Q: What chemical problem does this site pose for a binder?

A: The target is an HPt domain-containing protein from a Planctomycetota bacterium. Its site is mostly helical, with hydrophobic side chains and a tyrosine bordered by acidic residues. A binder has to cover the nonpolar surface without burying those charges unpaired. The structures and binding effects here are model predictions, so experiments might show something different.

Q: Then take these sequences.

Target: MRAPAYRTLQGHIMRELIHPQTLQQLIDAVGIESTHEIADALKQTLIDFRDALPNMNAEEMGKRAHALKGSTSYLGTEALQQRAIAADTAHKDGDEALMREQLQALAALVDPSLAALDQALKDNSPP

Starting 64-residue minibinder: SIKKILLRLADRALKETDKGDSAAEKELKKYAKRIRKNPDDTPDEDFEEFMDAFIKFLAEIRSQ

Predicted structure:
Amino acid sequence: MRAPAYRTLQGHIMRELIHPQTLQQLIDAVGIESTHEIADALKQTLIDFRDALPNMNAEEMGKRAHALKGSTSYLGTEALQQRAIAADTAHKDGDEALMREQLQALAALVDPSLAALDQALKDNSPP
Amino acid sequence: SIKKILLRLADRALKETDKGDSAAEKELKKYAKRIRKNPDDTPDEDFEEFMDAFIKFLAEIRSQ
């Protein structure tokens, strides 16, 4: 289970943003260079989502929440994934206000999540 | 897109190892083949199954 989010603000956000075992598994599987290629593609996906979100209707939000649940599962971007799961669940429950709230929270986590991913990739690279 | 990149990496790994001895290799070939037709139209659950097969396959070839 995940530790509470009351540690140092920066350190806890970085740790919860990236699940290191998931990221390490991918790096081991495809190598660091290919992992960077996947990370770049995720960055573009997240930027496109954030740019589109203000103009999405509920159907588009639900479809995107479901897609983001999958897209955020490969690199250990756990905070993003948790928001995508919550948004997808809210959509299935018919709670459009909660779905929008969760997708807005996801959008706000994009930049810190990508920064944490960059740091985690540095930590797993050979010197 | 992420899905296209991951599919390309799986195809490369299959070509470099192409041994056909394990269930993981057979599953990865099957899921990659299904996804290759329309990777952008693949439901995320189906792509997650592909990714599970991909990681399992890579773990097995590393243990050999």
């Amino acid at each position: 289970m995940r530790a509470p989010a009351y540690r140092t603000l920066q350190g806890h956000i970085m740790r919860e943003l990236i699940h290191p075992q998931t990221l390490q598994q991918l790096i081991d599987a495809v190598g660091i260079e290919s992992t960077h290629e996947i990370a770049d593609a995720l960055k573009q996906t997240l930027i496109d989502f954030r740019d589109a979100l203000p103009n999405m209707n509920a159907e588009e939000m639900g479809k995107r929440a479901h897609a983001l649940k999958g897209s955020t599962s490969y690199l250990g971007t756990e905070a993003l994934q948790q928001r995508a799961i919550a948004a997808d669940t809210a959509h299935k429950d018919g709670d459009e206000a909660l779905m929008r709230e969760q997708l807005q929270a996801l959008a706000a986590l994009v930049d810190p999540s990508l920064a944490a991913l960059d740091q985690a990739l540095k930590d797993n690279s050979p010197p | 897109s992420i899905k296209k990149i991951l599919l390309r990496l799986a195809d490369r790994a299959l070509k470099e190892t192409d041994k056909g001895d394990s269930a993981a290799e057979k599953e990865l070939k099957k899921y990659a083949k299904r996804i290759r037709k329309n990777p952008d139209d693949t439901p995320d659950e189906d792509f997650e199954e592909f990714m599970d097969a991909f990681i399992k396959f890579l773990a097995e070839i590393r243990s050999q």

How do they meet?

A: On the binder's first helix, Ile2, Ile5, Leu6 and Leu9 lie against the target's Val30, Ser34, Glu37, Ile38, Ala41, Leu42, Ser71 and Tyr74, while Arg8 forms a salt bridge with target Glu37. On its third helix, Phe47 and Met51 meet target Tyr74, and Phe54, Leu58 and Arg62 cover the target's Asp28 to Val30. Every edit is to the binder, and each mutant is made from and compared with the best so far, the working design.

Q: How does binding fare with I2V, R12K and M51Y?

A: It is predicted to improve, and this becomes the working design. Val2 keeps the target's Ala41 and Leu42, trading Ser71 and Tyr74 for Ile38. Tyr51 keeps target Tyr74 and also reaches Leu26, plausibly because a ring covers more surface. Position 12 stays off the interface. No single edit can be credited.

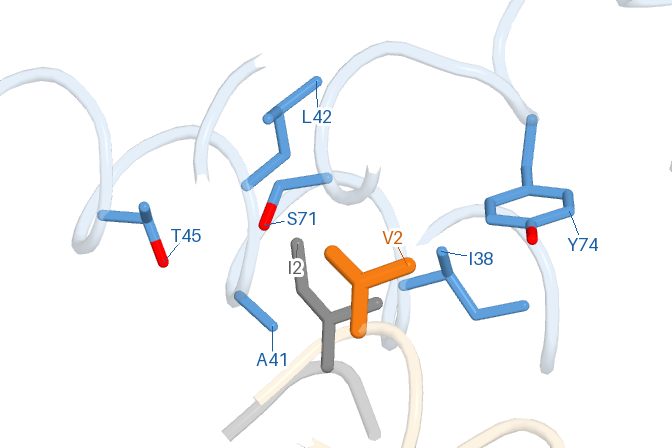
I2V beside target Ile38, Ala41 and Leu42, with the old side chain gray, the new one orange and target residues blue. Each close-up shows one of several predicted models, with close polar atoms joined by dashes; some don't hold up in repeat predictions, and the text doesn't count them.

Q: Judge the F54L mutant: does binding drop?

A: Yes, predicted binding drops. Phe54 rests on target Val30, and Leu54 loses that contact. Both are hydrophobic, so the ring's size or shape probably matters.

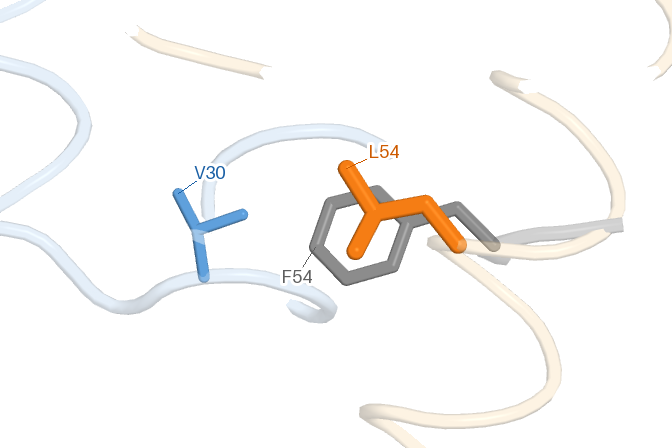
F54L beside target Val30.

Q: Do V2F, L6R and L9Q reduce affinity?

A: Yes, predicted affinity falls sharply, and no reliable binding arrangement emerges. All three original residues touch target Ile38. Adding bulk, a charge and a polar amide around it probably spoils the hydrophobic fit.

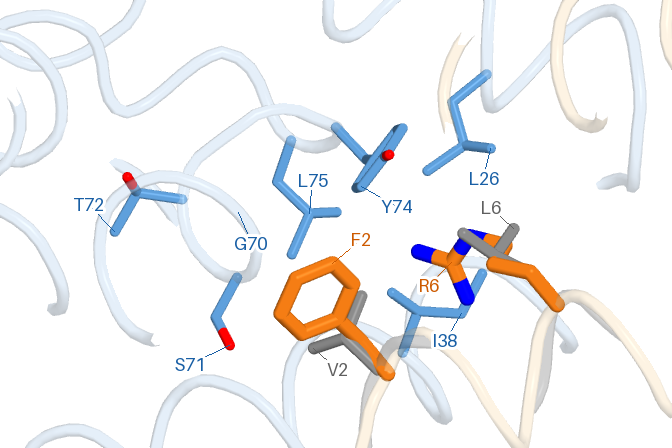
L6R and V2F laid onto the earlier design's pose, near target Ile38 and Tyr74.

Q: Is the mutant with I5V, Y51Q and F54L an improvement?

A: No, it is predicted to be a long step backward, with its placement uncertain. It shortens Ile5, which meets target Glu37 and Ile38, and removes the rings facing target Leu26, Tyr74 and Val30. F54L hurts alone, and the others may add to that.

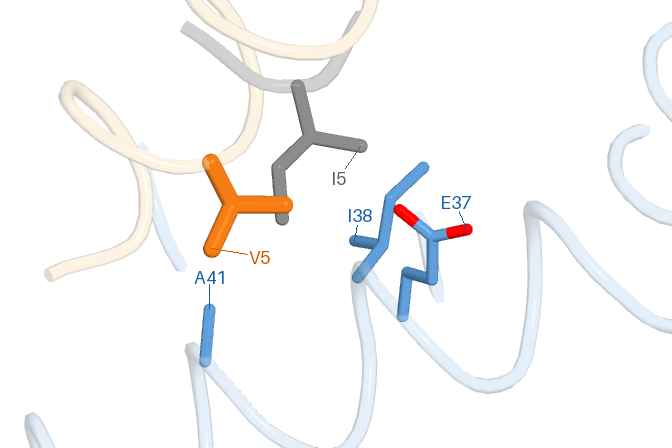
I5V near target Glu37, Ile38 and Ala41.

Q: Does D41E strengthen or weaken the complex?

A: Neither, by prediction, so it is not kept. This binder loop position holds no contact with either acid. Binder Arg62 loses its contacts with target Ala29, at no evident cost.

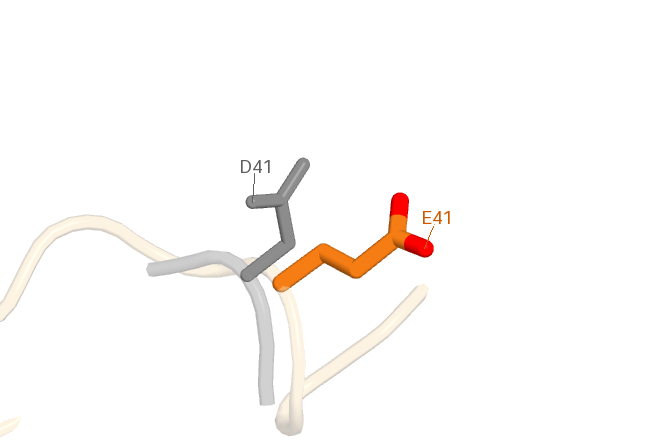
D41E, with no target residue close enough to draw.

Q: Characterise the outcome of S1W, L6Y and I55Y.

A: Predicted binding is badly impaired, and the binder finds no convincing position. Leu6 lies against target Ile38 and Tyr74, while Ser1 only grazes target Ala41, and Ile55 target Gln25 and Ala29. There may be too little room for these large rings.

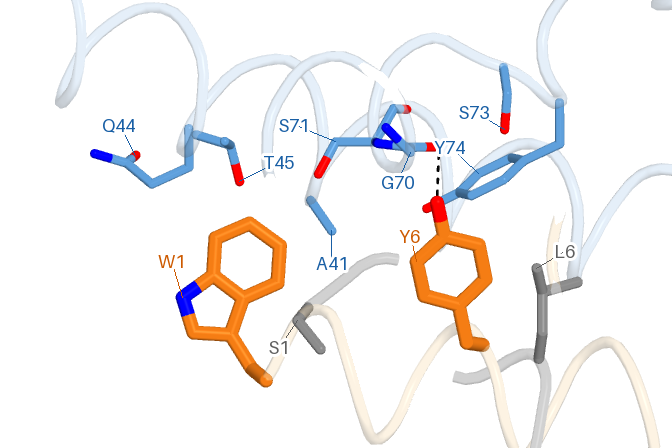
L6Y and S1W near target Ala41, Thr45 and Tyr74.

Q: Does binding drop with L58G?

A: No, predicted binding climbs steeply, and this becomes the working design. Leu58 leans on target Ala29, whereas Gly58 just skims Asp28 and Ala29. Binder Ile55 gains target Leu26 and Arg62 gains Val30, though Val2 and Ile5 lose target Ile38. Glycine usually destabilises helices, but removing the bulk may let the third helix settle better against the target.

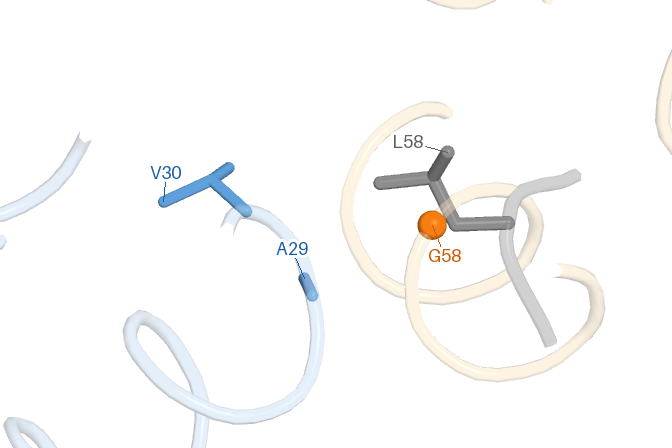
L58G beside target Ala29 and Val30.

Q: Do V2A, I5V and Y51F lower affinity?

A: Yes, expected affinity decreases greatly. Ala2 keeps target Tyr74 but loses Ala41 and Leu42. Phe51, lacking the hydroxyl, keeps Tyr74 but loses target Leu26. Val5 adds target Ile38 to Glu37, which apparently cannot make up for the reduced coverage.

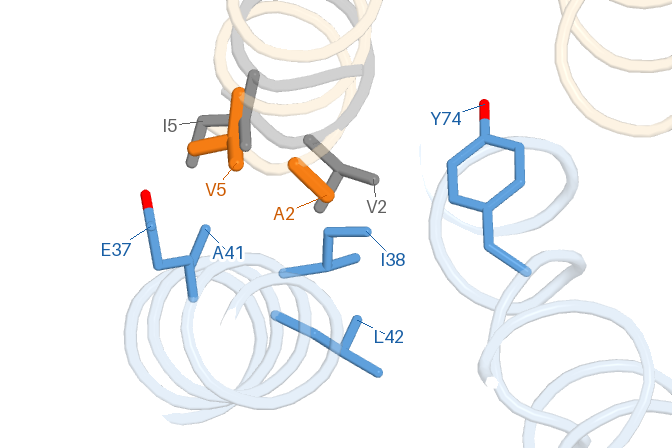
V2A and I5V near target Glu37, Ile38, Ala41, Leu42 and Tyr74.

Q: Do F54Y, G58K and R62Q improve on the working design?

A: No, they are a major predicted setback, and the binder shifts. Tyr54 moves from target Val30 to Ala29, which Lys58 also meets. Gln62 exchanges contact with both for a hydrogen bond to the target's Asp28 backbone. Binder Val2 loses target Ala41 and Leu42, and Leu6 loses Ile38. Restoring bulk at 58 may contribute to the displacement.

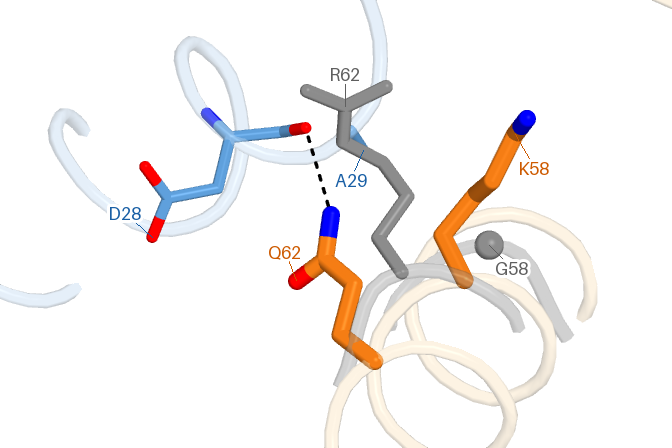
R62Q and G58K near target Asp28 and Ala29, with the old binder laid onto the new pose.

Q: Do I5T, F47Y and R62I strengthen or weaken the complex?

A: They are predicted to weaken it greatly, leaving no trustworthy arrangement. The original residues meet target Glu37, Tyr74, and Ala29 with Val30, respectively. Short, branched isoleucine may replace arginine's long chain poorly, but the blame cannot be assigned.

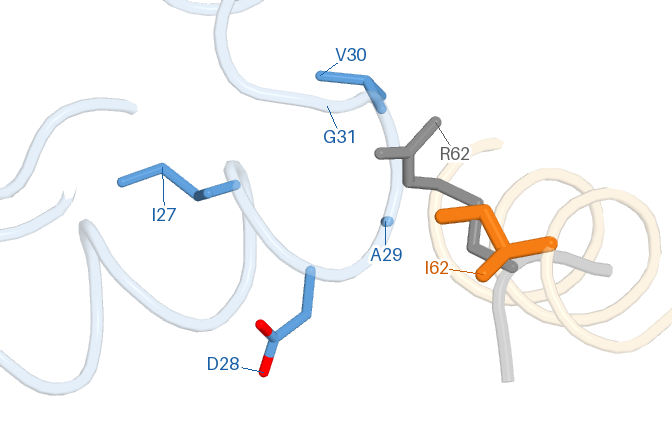
R62I near target Asp28, Ala29 and Val30.

Q: What happens to binding with K3Y, Y51M and A59P?

A: It is severely impaired in the prediction, with the docking unresolved. Lys3 and Ala59 only brush the target, but Y51M removes the ring against target Leu26 and Tyr74. Proline also lacks the backbone hydrogen that a helix needs, so it may distort the third helix.

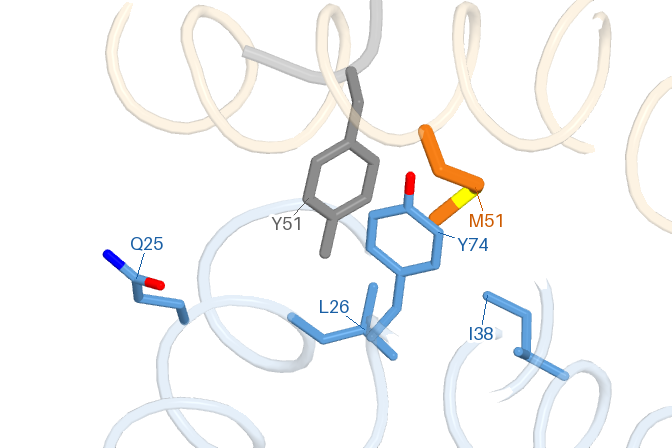
Y51M near target Leu26, Ile38 and Tyr74.

Q: Judge the mutant with L9A, Y51V and R62K: does binding drop?

A: Yes, predicted binding plunges, and no dependable pose appears. Leu9 covers target Ser34 and Ile38, Tyr51 covers Leu26 and Tyr74, and Arg62 covers Ala29 and Val30. All three shrink, probably surrendering too much surface.

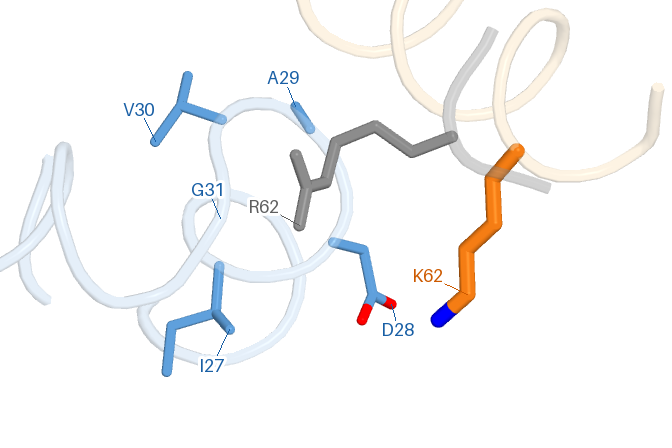
R62K laid onto the earlier design's pose, near target Asp28, Ala29 and Val30.

Q: Do K3R, I5T and L7V reduce affinity?

A: No, predicted affinity increases, and this becomes the working design. Ile5 meets only target Glu37, while Thr5 also reaches Ile38 and Ala41. Neither Arg3 nor Val7 holds a contact. Binder Leu9 gains target Glu37, while Phe47 loses Tyr74 and Ile55 loses Gln25 and Leu26. Small, partly polar threonine may suit this border between acid and hydrophobic surface, although it is never tested alone and also appears in the much poorer mutant with F47Y and R62I.

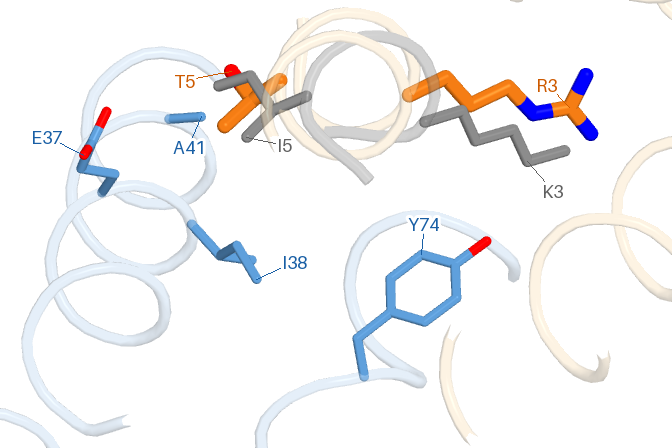
I5T and K3R near target Glu37, Ile38, Ala41 and Tyr74.

Q: Is the mutant with D41E, F54L and K56N an improvement?

A: No, it is predicted to be far worse. Binder positions 41 and 56 stay clear of the target, and Leu54 still touches target Val30, though Arg62 loses target Ala29. F54L is a suspect, but the contacts do not explain so large a loss.

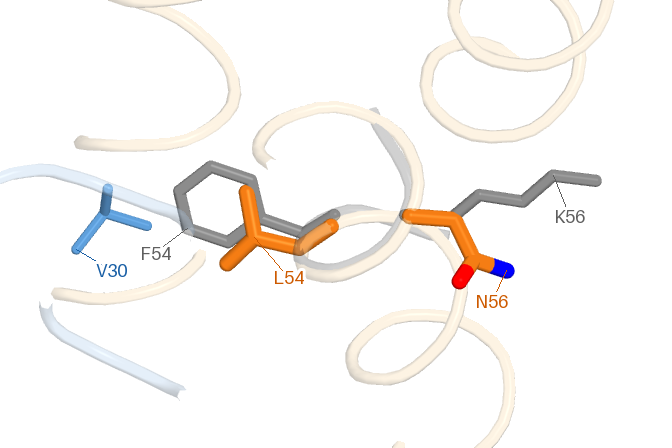
F54L and K56N, with target Val30.

Q: Does F54L alone strengthen or weaken the present complex?

A: It weakens the modelled complex. Leu54 retains target Val30, while binder Thr5 loses target Ala41 and Ile55 trades Ala29 for Gln25. Leucine thus does worse with or without the Val30 contact, suggesting that the ring fills the space better or helps position the helices.

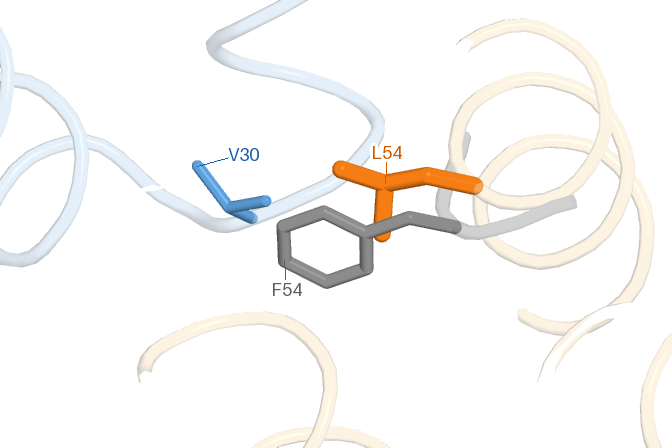
F54L next to target Val30.

Q: Characterise the outcome of L6I.

A: Predicted binding is essentially unchanged, so the working design stays. Ile6 meets target Ile38 and Tyr74 just as leucine does, and binder Phe47 regains Tyr74. Either branching pattern seems to fit.

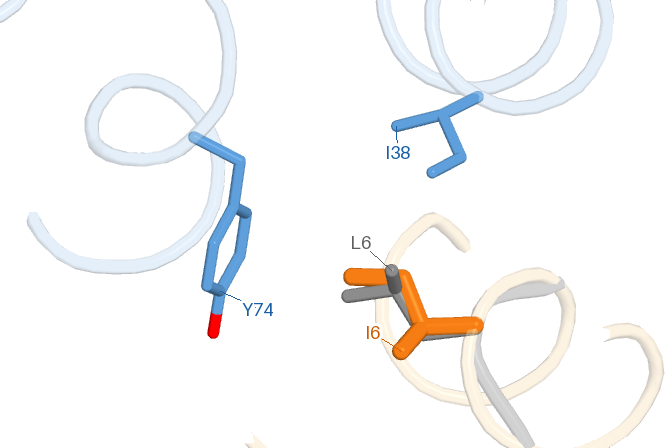
L6I beside target Ile38 and Tyr74.

Q: Does binding drop with L6I, T42A and K56N?

A: No, predicted binding holds about steady, and the edits are not kept. Ile6 preserves the same contacts, and binder positions 42 and 56 are off the interface before and after, which probably explains their tolerance.

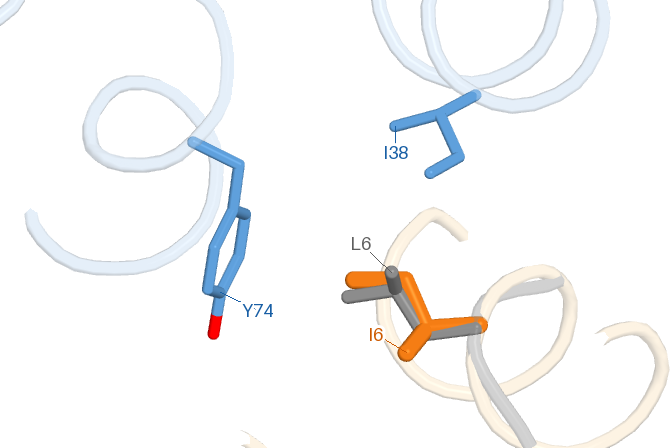
L6I with target Ile38 and Tyr74.

Q: Do L6I, L9A and K37D reduce affinity?

A: Yes, expected affinity falls a long way. Leu9 spans target Ser34, Glu37 and Ile38, while Ala9 touches only Val30. Since L6I is neutral alone, that lost coverage is the likeliest cause. Binder position 37 makes no contact, but its charge reversal could still matter.

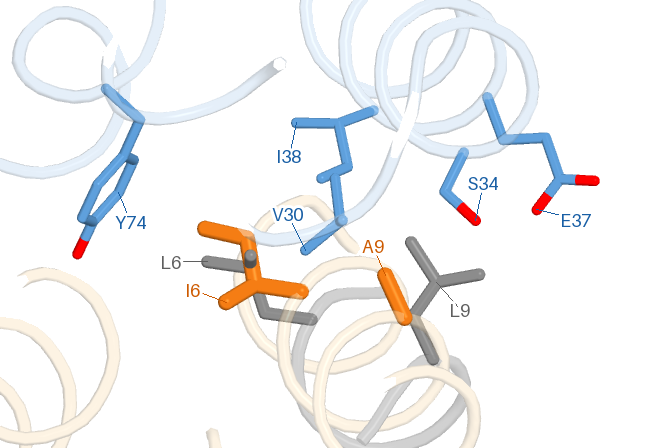
L9A and L6I near target Val30, Ser34, Glu37, Ile38 and Tyr74.

Q: Which design is best overall?

A: The one carrying I2V, K3R, I5T, L7V, R12K, M51Y and L58G. It is predicted to bind far better than the start, with a confidently modelled interface.

Its sequence: SVRKTLVRLADKALKETDKGDSAAEKELKKYAKRIRKNPDDTPDEDFEEFYDAFIKFGAEIRSQ

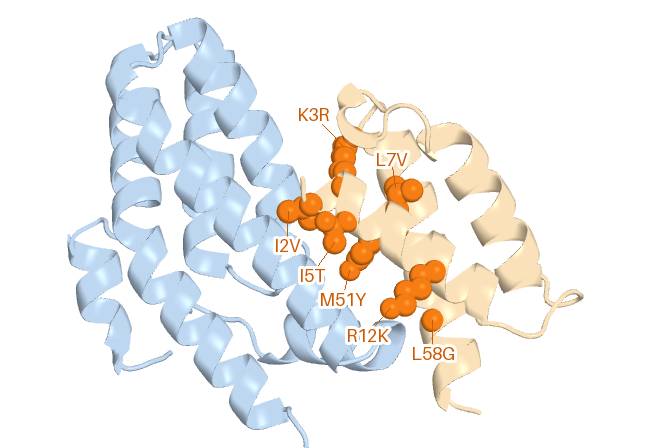
The final complex, with the target pale blue, the binder pale orange and side chains that differ from the start as orange spheres.

Q: What does this target want from a binder?

A: On the first helix, the predictions favor modest, largely aliphatic side chains: Val2 against target Ala41, Leu42, Ser71 and Tyr74, leucine or isoleucine at 6 against Ile38 and Tyr74, and Leu9 over Ser34, Glu37 and Ile38. Thr5 fits the polar border. Binder Arg8 pairs with target Glu37 and Asp44 hydrogen-bonds to target His66, though neither is tested by an edit.

On the third helix, they favor Tyr51 against target Tyr74, Phe54 against Val30, and glycine at 58, with Ile55 meeting Ala29 and Arg62 lying along Ala29 and Val30. The evidence is cleanest at 54 and 58, where edits are tried alone.

The predictions argue against leucine at either position. Less certainly, because the edits come in groups, they also argue against large rings or charge at 2 and 6, alanine at 2 or 9, losing Tyr51 or Arg62, and proline within the third helix.